An aspartate in a surface loop, near the leucine that ends the chain, marks this site on deoxyguanosine kinase from a percomorph fish. The binder is a nanobody. All structures and binding effects here are predictions from modelled interfaces, not measurements.

Target: MLYDKPSRWSYTFQSYASLSRLRAQLQGPSVKLQQAENPVQFYERSVYSDRYVFASNLFESGDLTDTEWSVYQDWHTWLLNHFEPDITLDGIIYLRAPPQRCMQRLMHRGRDEERGIPLEYLEQLHFKHEAWLYHKNLRLDFDYLSELPVLVLDVAEDFKNDKIKQAAIIEKVQEFLTLL

Starting nanobody: QVQLQESGGGTVQPGGSLKLSCSAAPEFFRKSRAVGWFRQAPGQEREFVAGIKLRLGRTYYADSVKGRFTISRDNAMNAVYLQMNSVKAEDTAVYYCAARSGLGGGFPKESFDYWGQGTQVTVSS

Numbering runs sequentially along each chain, not by an antibody scheme. That aspartate is target D90, which starts out in a salt bridge with binder K53. Each round mutates the baseline, the best design so far.

## Round 1: G106D

Binder G106, in CDR3, hydrogen-bonds through its backbone to target T88. For the G106D variant, predicted affinity falls relative to the baseline. No reliable pose emerges, perhaps because a side chain crowds this close approach. Glycine stays.

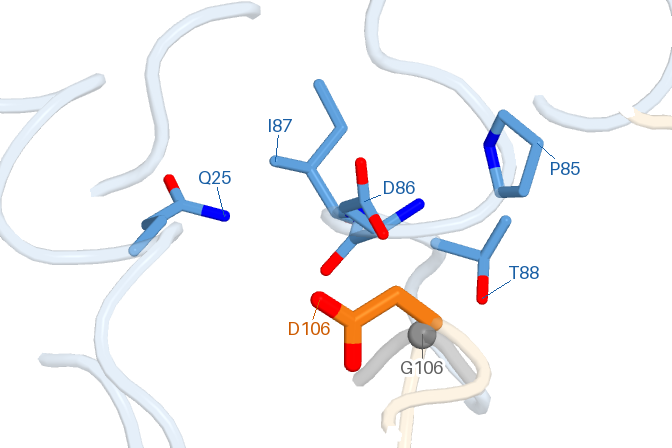
G106D laid onto the baseline pose near target P85, D86 and T88, with the old residue gray, the new one orange and target residues blue. Only one of the repeated predictions is pictured each time, with dashes for its possible hydrogen bonds; only those that persist from model to model count as bonds in the text.

## Round 2: D113N

Binder D113, in CDR3, has no steady target contact. With D113N in place, the binder is predicted to outperform the baseline. The asparagine only grazes target A36, and binder K53 stops packing against D90, so contacts explain little. Removing a negative charge may suit a site with several acidic residues. D113N joins the baseline.

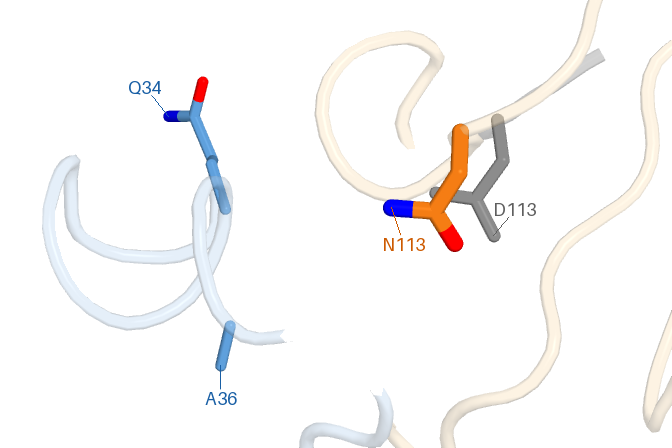
D113N beside target Q34 and A36.

## Round 3: L103Y

Binder L103, in CDR3, forms backbone hydrogen bonds with target P39 and Q41 and packs against V40, D90, L177 and L180. With L103Y, predicted binding ranks far below the baseline. The model finds no convincing pose; a rigid phenol ring probably fits this largely hydrophobic pocket poorly. Leucine remains.

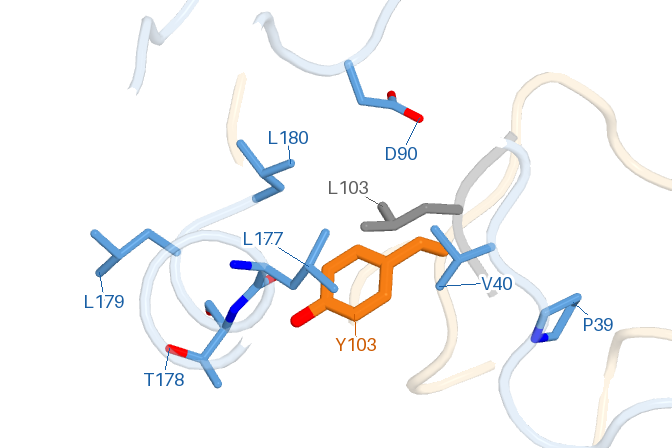
L103Y among target V40, D90, L177 and L180.

## Round 4: G106N

Binder G106, still bonded to target T88, becomes asparagine. This variant is predicted to bind far less well than the baseline and is dropped. Its pose is unresolved. Since asparagine is neutral, aspartate's charge alone is unlikely to explain round 1.

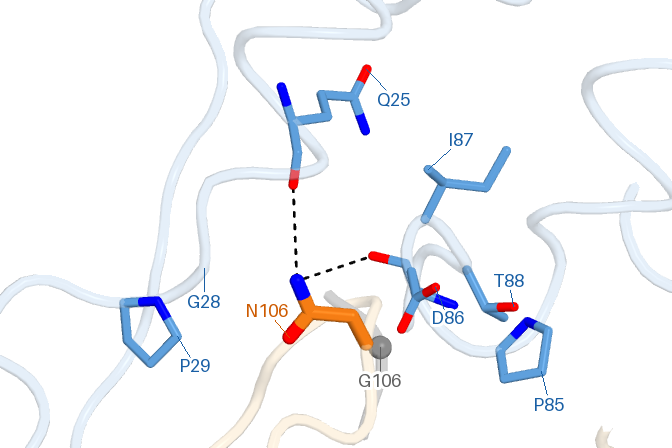
G106N near target Q25, P85, D86 and T88.

## Round 5: G106M and F107N

G106M changes the same glycine, while F107N replaces its CDR3 neighbor, which packs on target P85 and bonds to its backbone. Together they hurt predicted binding severely, and neither is kept. No dependable pose results. Losing the glycine could be enough, so the effect of F107N is unknown.

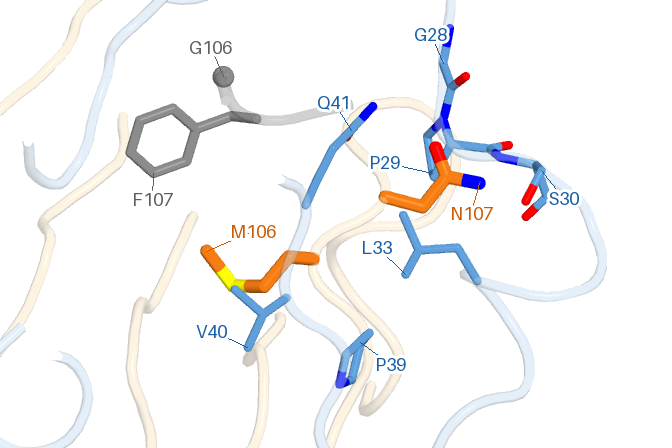
G106M and F107N laid onto the baseline pose, with target P29, L33, P39 and V40.

## Round 6: R33Y

Binder R33, in CDR1, hydrogen-bonds to the backbone of target L177 and packs against L180. For R33Y, predicted affinity drops sharply. The complex cannot be placed with confidence. Arginine's long, positive side chain plausibly suits the exposed carbonyls at this helix end better than tyrosine does, and it stays.

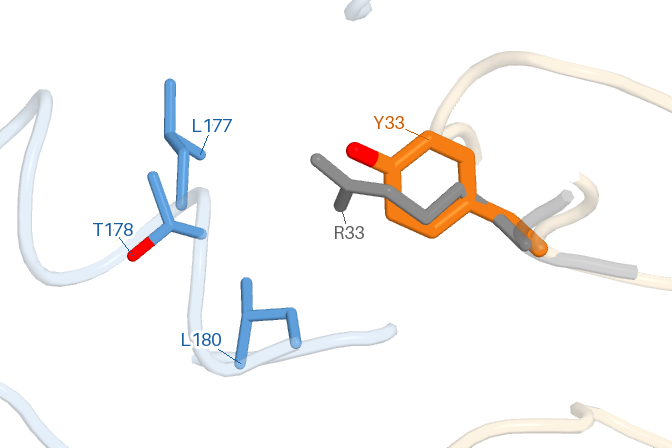
R33Y beside target L177, T178 and L180.

## Round 7: R33F and G102Y

R33F removes the same contacts with target L177 and L180, and G102Y enlarges a CDR3 glycine that brushes target N38 and P39. With both in place, the binder is expected to underperform the baseline by a wide margin. Again the pose is uncertain. Phenylalanine cannot donate arginine's hydrogen bond, but the two effects are inseparable. Both mutations are discarded.

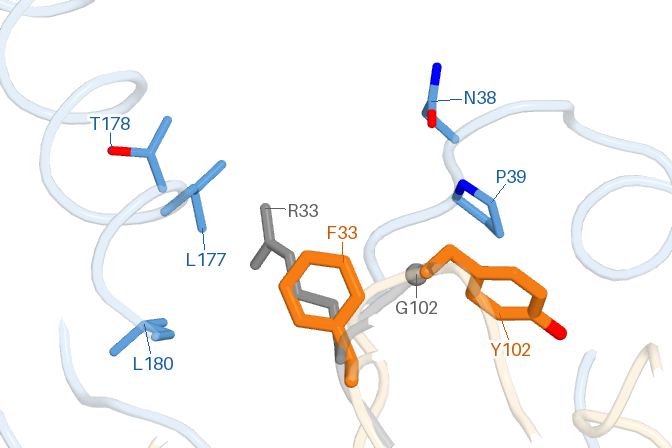
R33F and G102Y with target N38, P39, L177 and L180.

## Round 8: E110G

Binder E110, in CDR3, rests against target P29 and Q34. With E110G, the binder likely ranks alongside the baseline in predicted binding. Glycine hardly reaches either residue, and binder G106 loses a hydrogen bond to T88. The glutamate's packing seems to contribute little, but the baseline is unchanged.

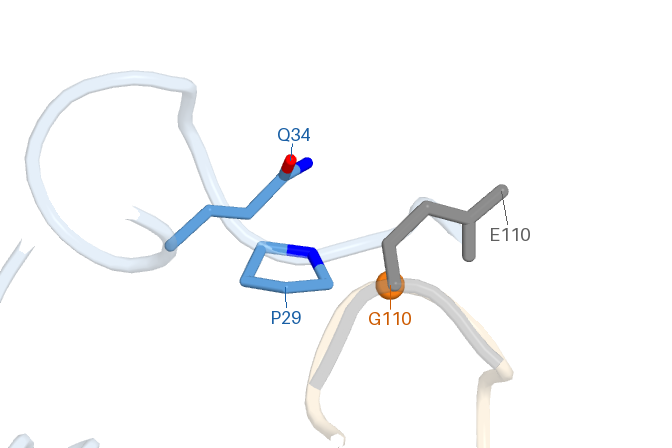
E110G beside target P29 and Q34.

## Round 9: Y60M

Binder Y60, in CDR2, packs against target E84, P85 and T88. Carrying Y60M, the binder underperforms the baseline in modelled binding. Methionine keeps E84 and T88 but misses P85. Binder R58 gains a hydrogen bond to the target L89 backbone, while binder K53, D63 and P108 lose contacts with T88, H82 and P29, respectively. A flat ring probably seats this surface better than a flexible chain. Tyrosine is retained.

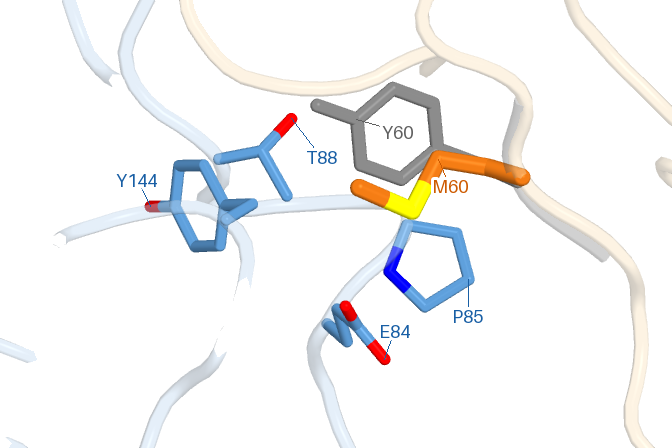
Y60M with target E84, P85, T88 and Y144.

## Round 10: G106D

G106D returns, now alongside N113, at the glycine bonded to target T88. It hurts predicted binding badly and again yields no trustworthy pose. Every replacement fits the idea that this loop needs glycine's small size or backbone freedom, and G106 remains.

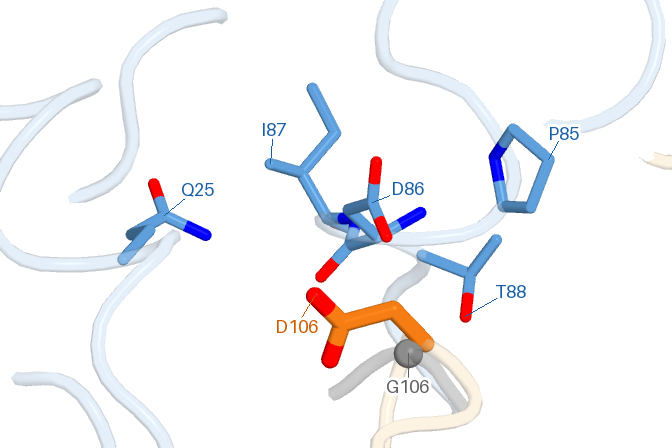
G106D laid onto the baseline pose near target Q25, D86 and T88.

## Round 11: R33V

R33V puts a short, branched side chain where arginine reaches target L177 and L180. Predicted affinity falls far below the baseline, and no pose is secure. With small and aromatic replacements both faring poorly, bulk alone seems an unlikely cause; arginine's reach and polar tip probably matter. R33 stays.

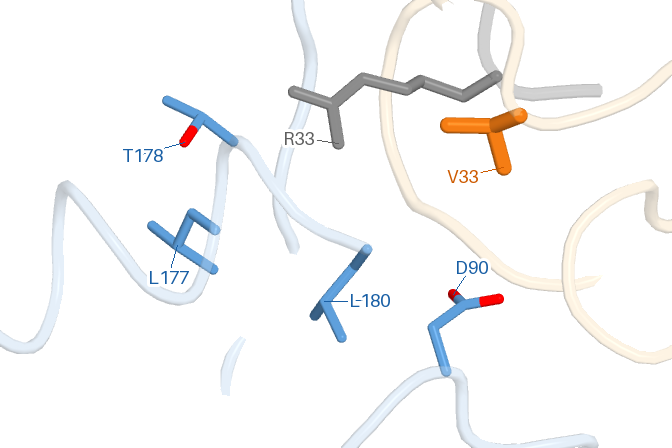
R33V near target D90, L177 and L180.

## Round 12: Y60W

Y60W enlarges the binder ring lying on target E84, P85 and T88. With it, the binder is predicted to outperform the baseline. Tryptophan keeps all three contacts and adds target Y144, while binder R58 gains packing against E147. Read with Y60M, this suggests that the patch rewards a broad aromatic face. Y60W is carried forward.

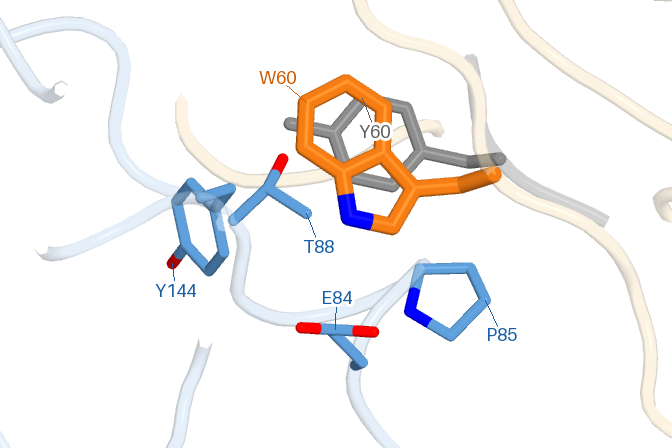
Y60W against target E84, P85, T88 and Y144.

## Round 13: R55Q

Binder R55, in CDR2, hydrogen-bonds to the target T178 backbone and packs on L180. With R55Q, predicted binding ranks about level with the baseline. Glutamine packs on L179 and L180 without that bond, and binder R58 loses its packing and salt bridge with target E147. Neither the bond nor the charge at 55 appears essential. The mutation is not adopted.

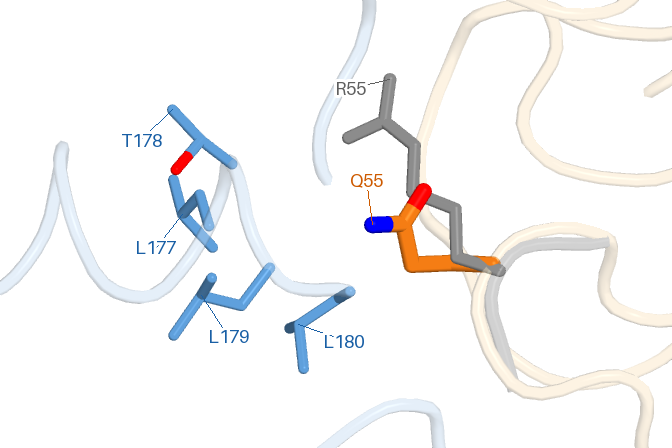
R55Q beside target T178, L179 and L180.

## Round 14: L103I

L103I moves the branch point of the binder side chain nestled among target V40, D90, L177 and L180. The variant matches the baseline in computed binding. Isoleucine preserves that packing and the backbone bonds to P39 and Q41, suggesting that either aliphatic shape fits. Binder G105 takes over from G106 in bonding to T88, and R58 stops packing on E147. The baseline keeps leucine.

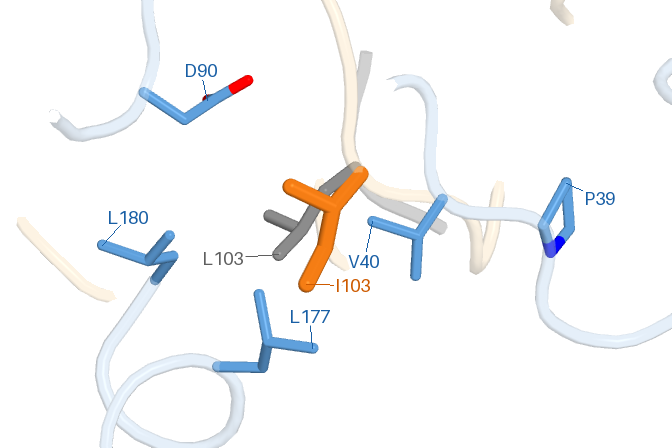
L103I among target V40, D90, L177 and L180.

## Round 15: R55K and P108L

R55K shortens the binder residue contacting target T178 and L180, and P108L replaces a CDR3 proline resting on target P29. Together they help predicted binding greatly, and both enter the baseline.

Lysine keeps only the L180 packing, while leucine lies against target L26 and D86. Binder K53 gains a hydrogen bond to the L89 backbone, W60 gains one to E84, and R100 forms a salt bridge with D90. Binder R58 stops packing on E147, and G106 loses its T88 bonds, so glycine's value may lie more in its shape. New hydrophobic contact and a resettled CDR3 could explain the gain, but neither mutation is tested alone.

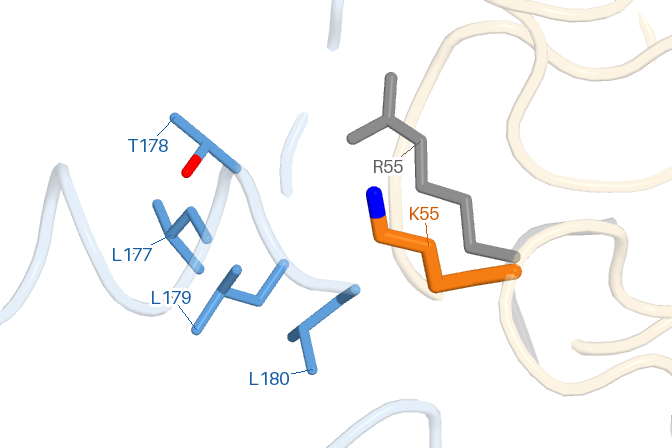
R55K beside target T178, L179 and L180.

## Round 16: L108G

L108G strips away the binder side chain packed on target L26 and D86. Predicted affinity falls relative to the baseline. Glycine only skims D86, and binder W60 loses its hydrogen bond to E84. This supports a role for leucine's packing, though added loop flexibility could also cost binding. L108 stays.

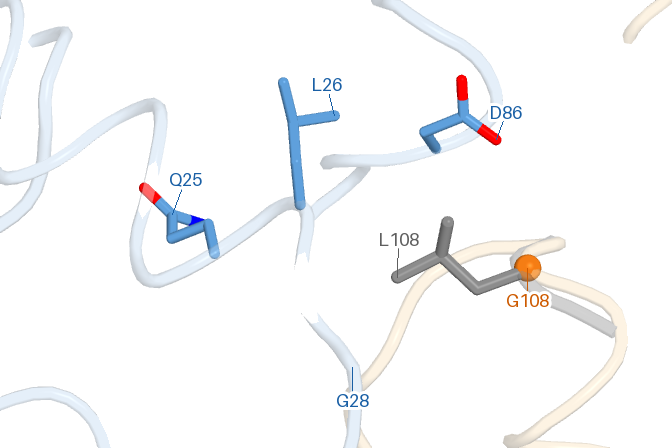
L108G near target L26 and D86.

## Round 17: K55L and L103Y

K55L changes the binder lysine lying on target L180, and L103Y revisits the pocket lined by V40, D90, L177 and L180. With both, the binder is predicted to fall far short of the baseline, and neither is kept.

L55 still packs on L180. Y103 retains its backbone bonds but loses D90 packing and hydrogen-bonds to the L177 backbone. Binder R33 loses its own bond there, and L56 leaves target P149. Tyrosine may displace the arginine, and round 3 makes it the likelier cause, though K55L is not isolated.

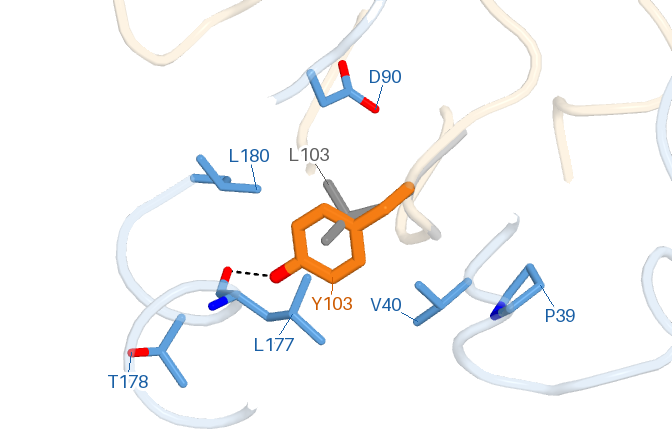
L103Y among target V40, D90, L177 and L180.

## What this target wants

The best design comes from round 15 and carries R55K, Y60W, P108L and D113N. Its modelled interface is confident, and its predicted binding is far better than the starting nanobody's.

Final nanobody: QVQLQESGGGTVQPGGSLKLSCSAAPEFFRKSRAVGWFRQAPGQEREFVAGIKLKLGRTWYADSVKGRFTISRDNAMNAVYLQMNSVKAEDTAVYYCAARSGLGGGFLKESFNYWGQGTQVTVSS

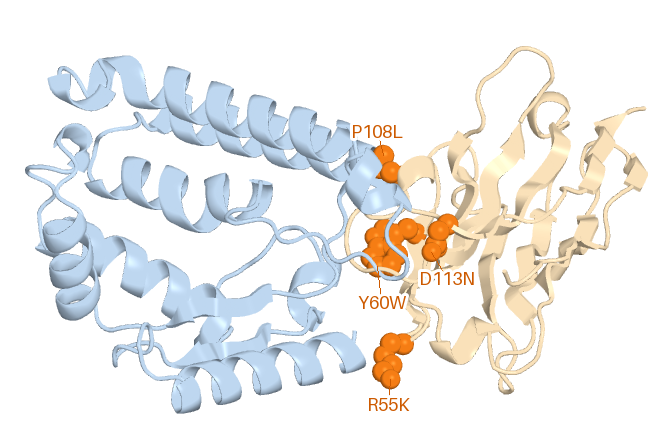
The final complex, with the target pale blue, the binder pale orange and the mutated side chains as orange spheres.

The predictions favor leucine or isoleucine at binder position 103, in the pocket by target V40, L177 and L180, with arginine at 33 reaching the L177 backbone and glycine at 106. They favor tryptophan at 60 across target E84, P85, T88 and Y144, and leucine over glycine at 108, against L26 and D86. Asparagine is preferred to aspartate at 113, where it bonds to the target E37 backbone in the final model.

Binder K53 and R100 pair with target D90, and R58 with E147, although none is mutated here. Position 110 tolerates glycine, and 55 tolerates glutamine, with lysine in the best design. The predictions argue against tyrosine at 103, methionine at 60, aromatic or short hydrophobic residues at 33, and every side chain tried at 106.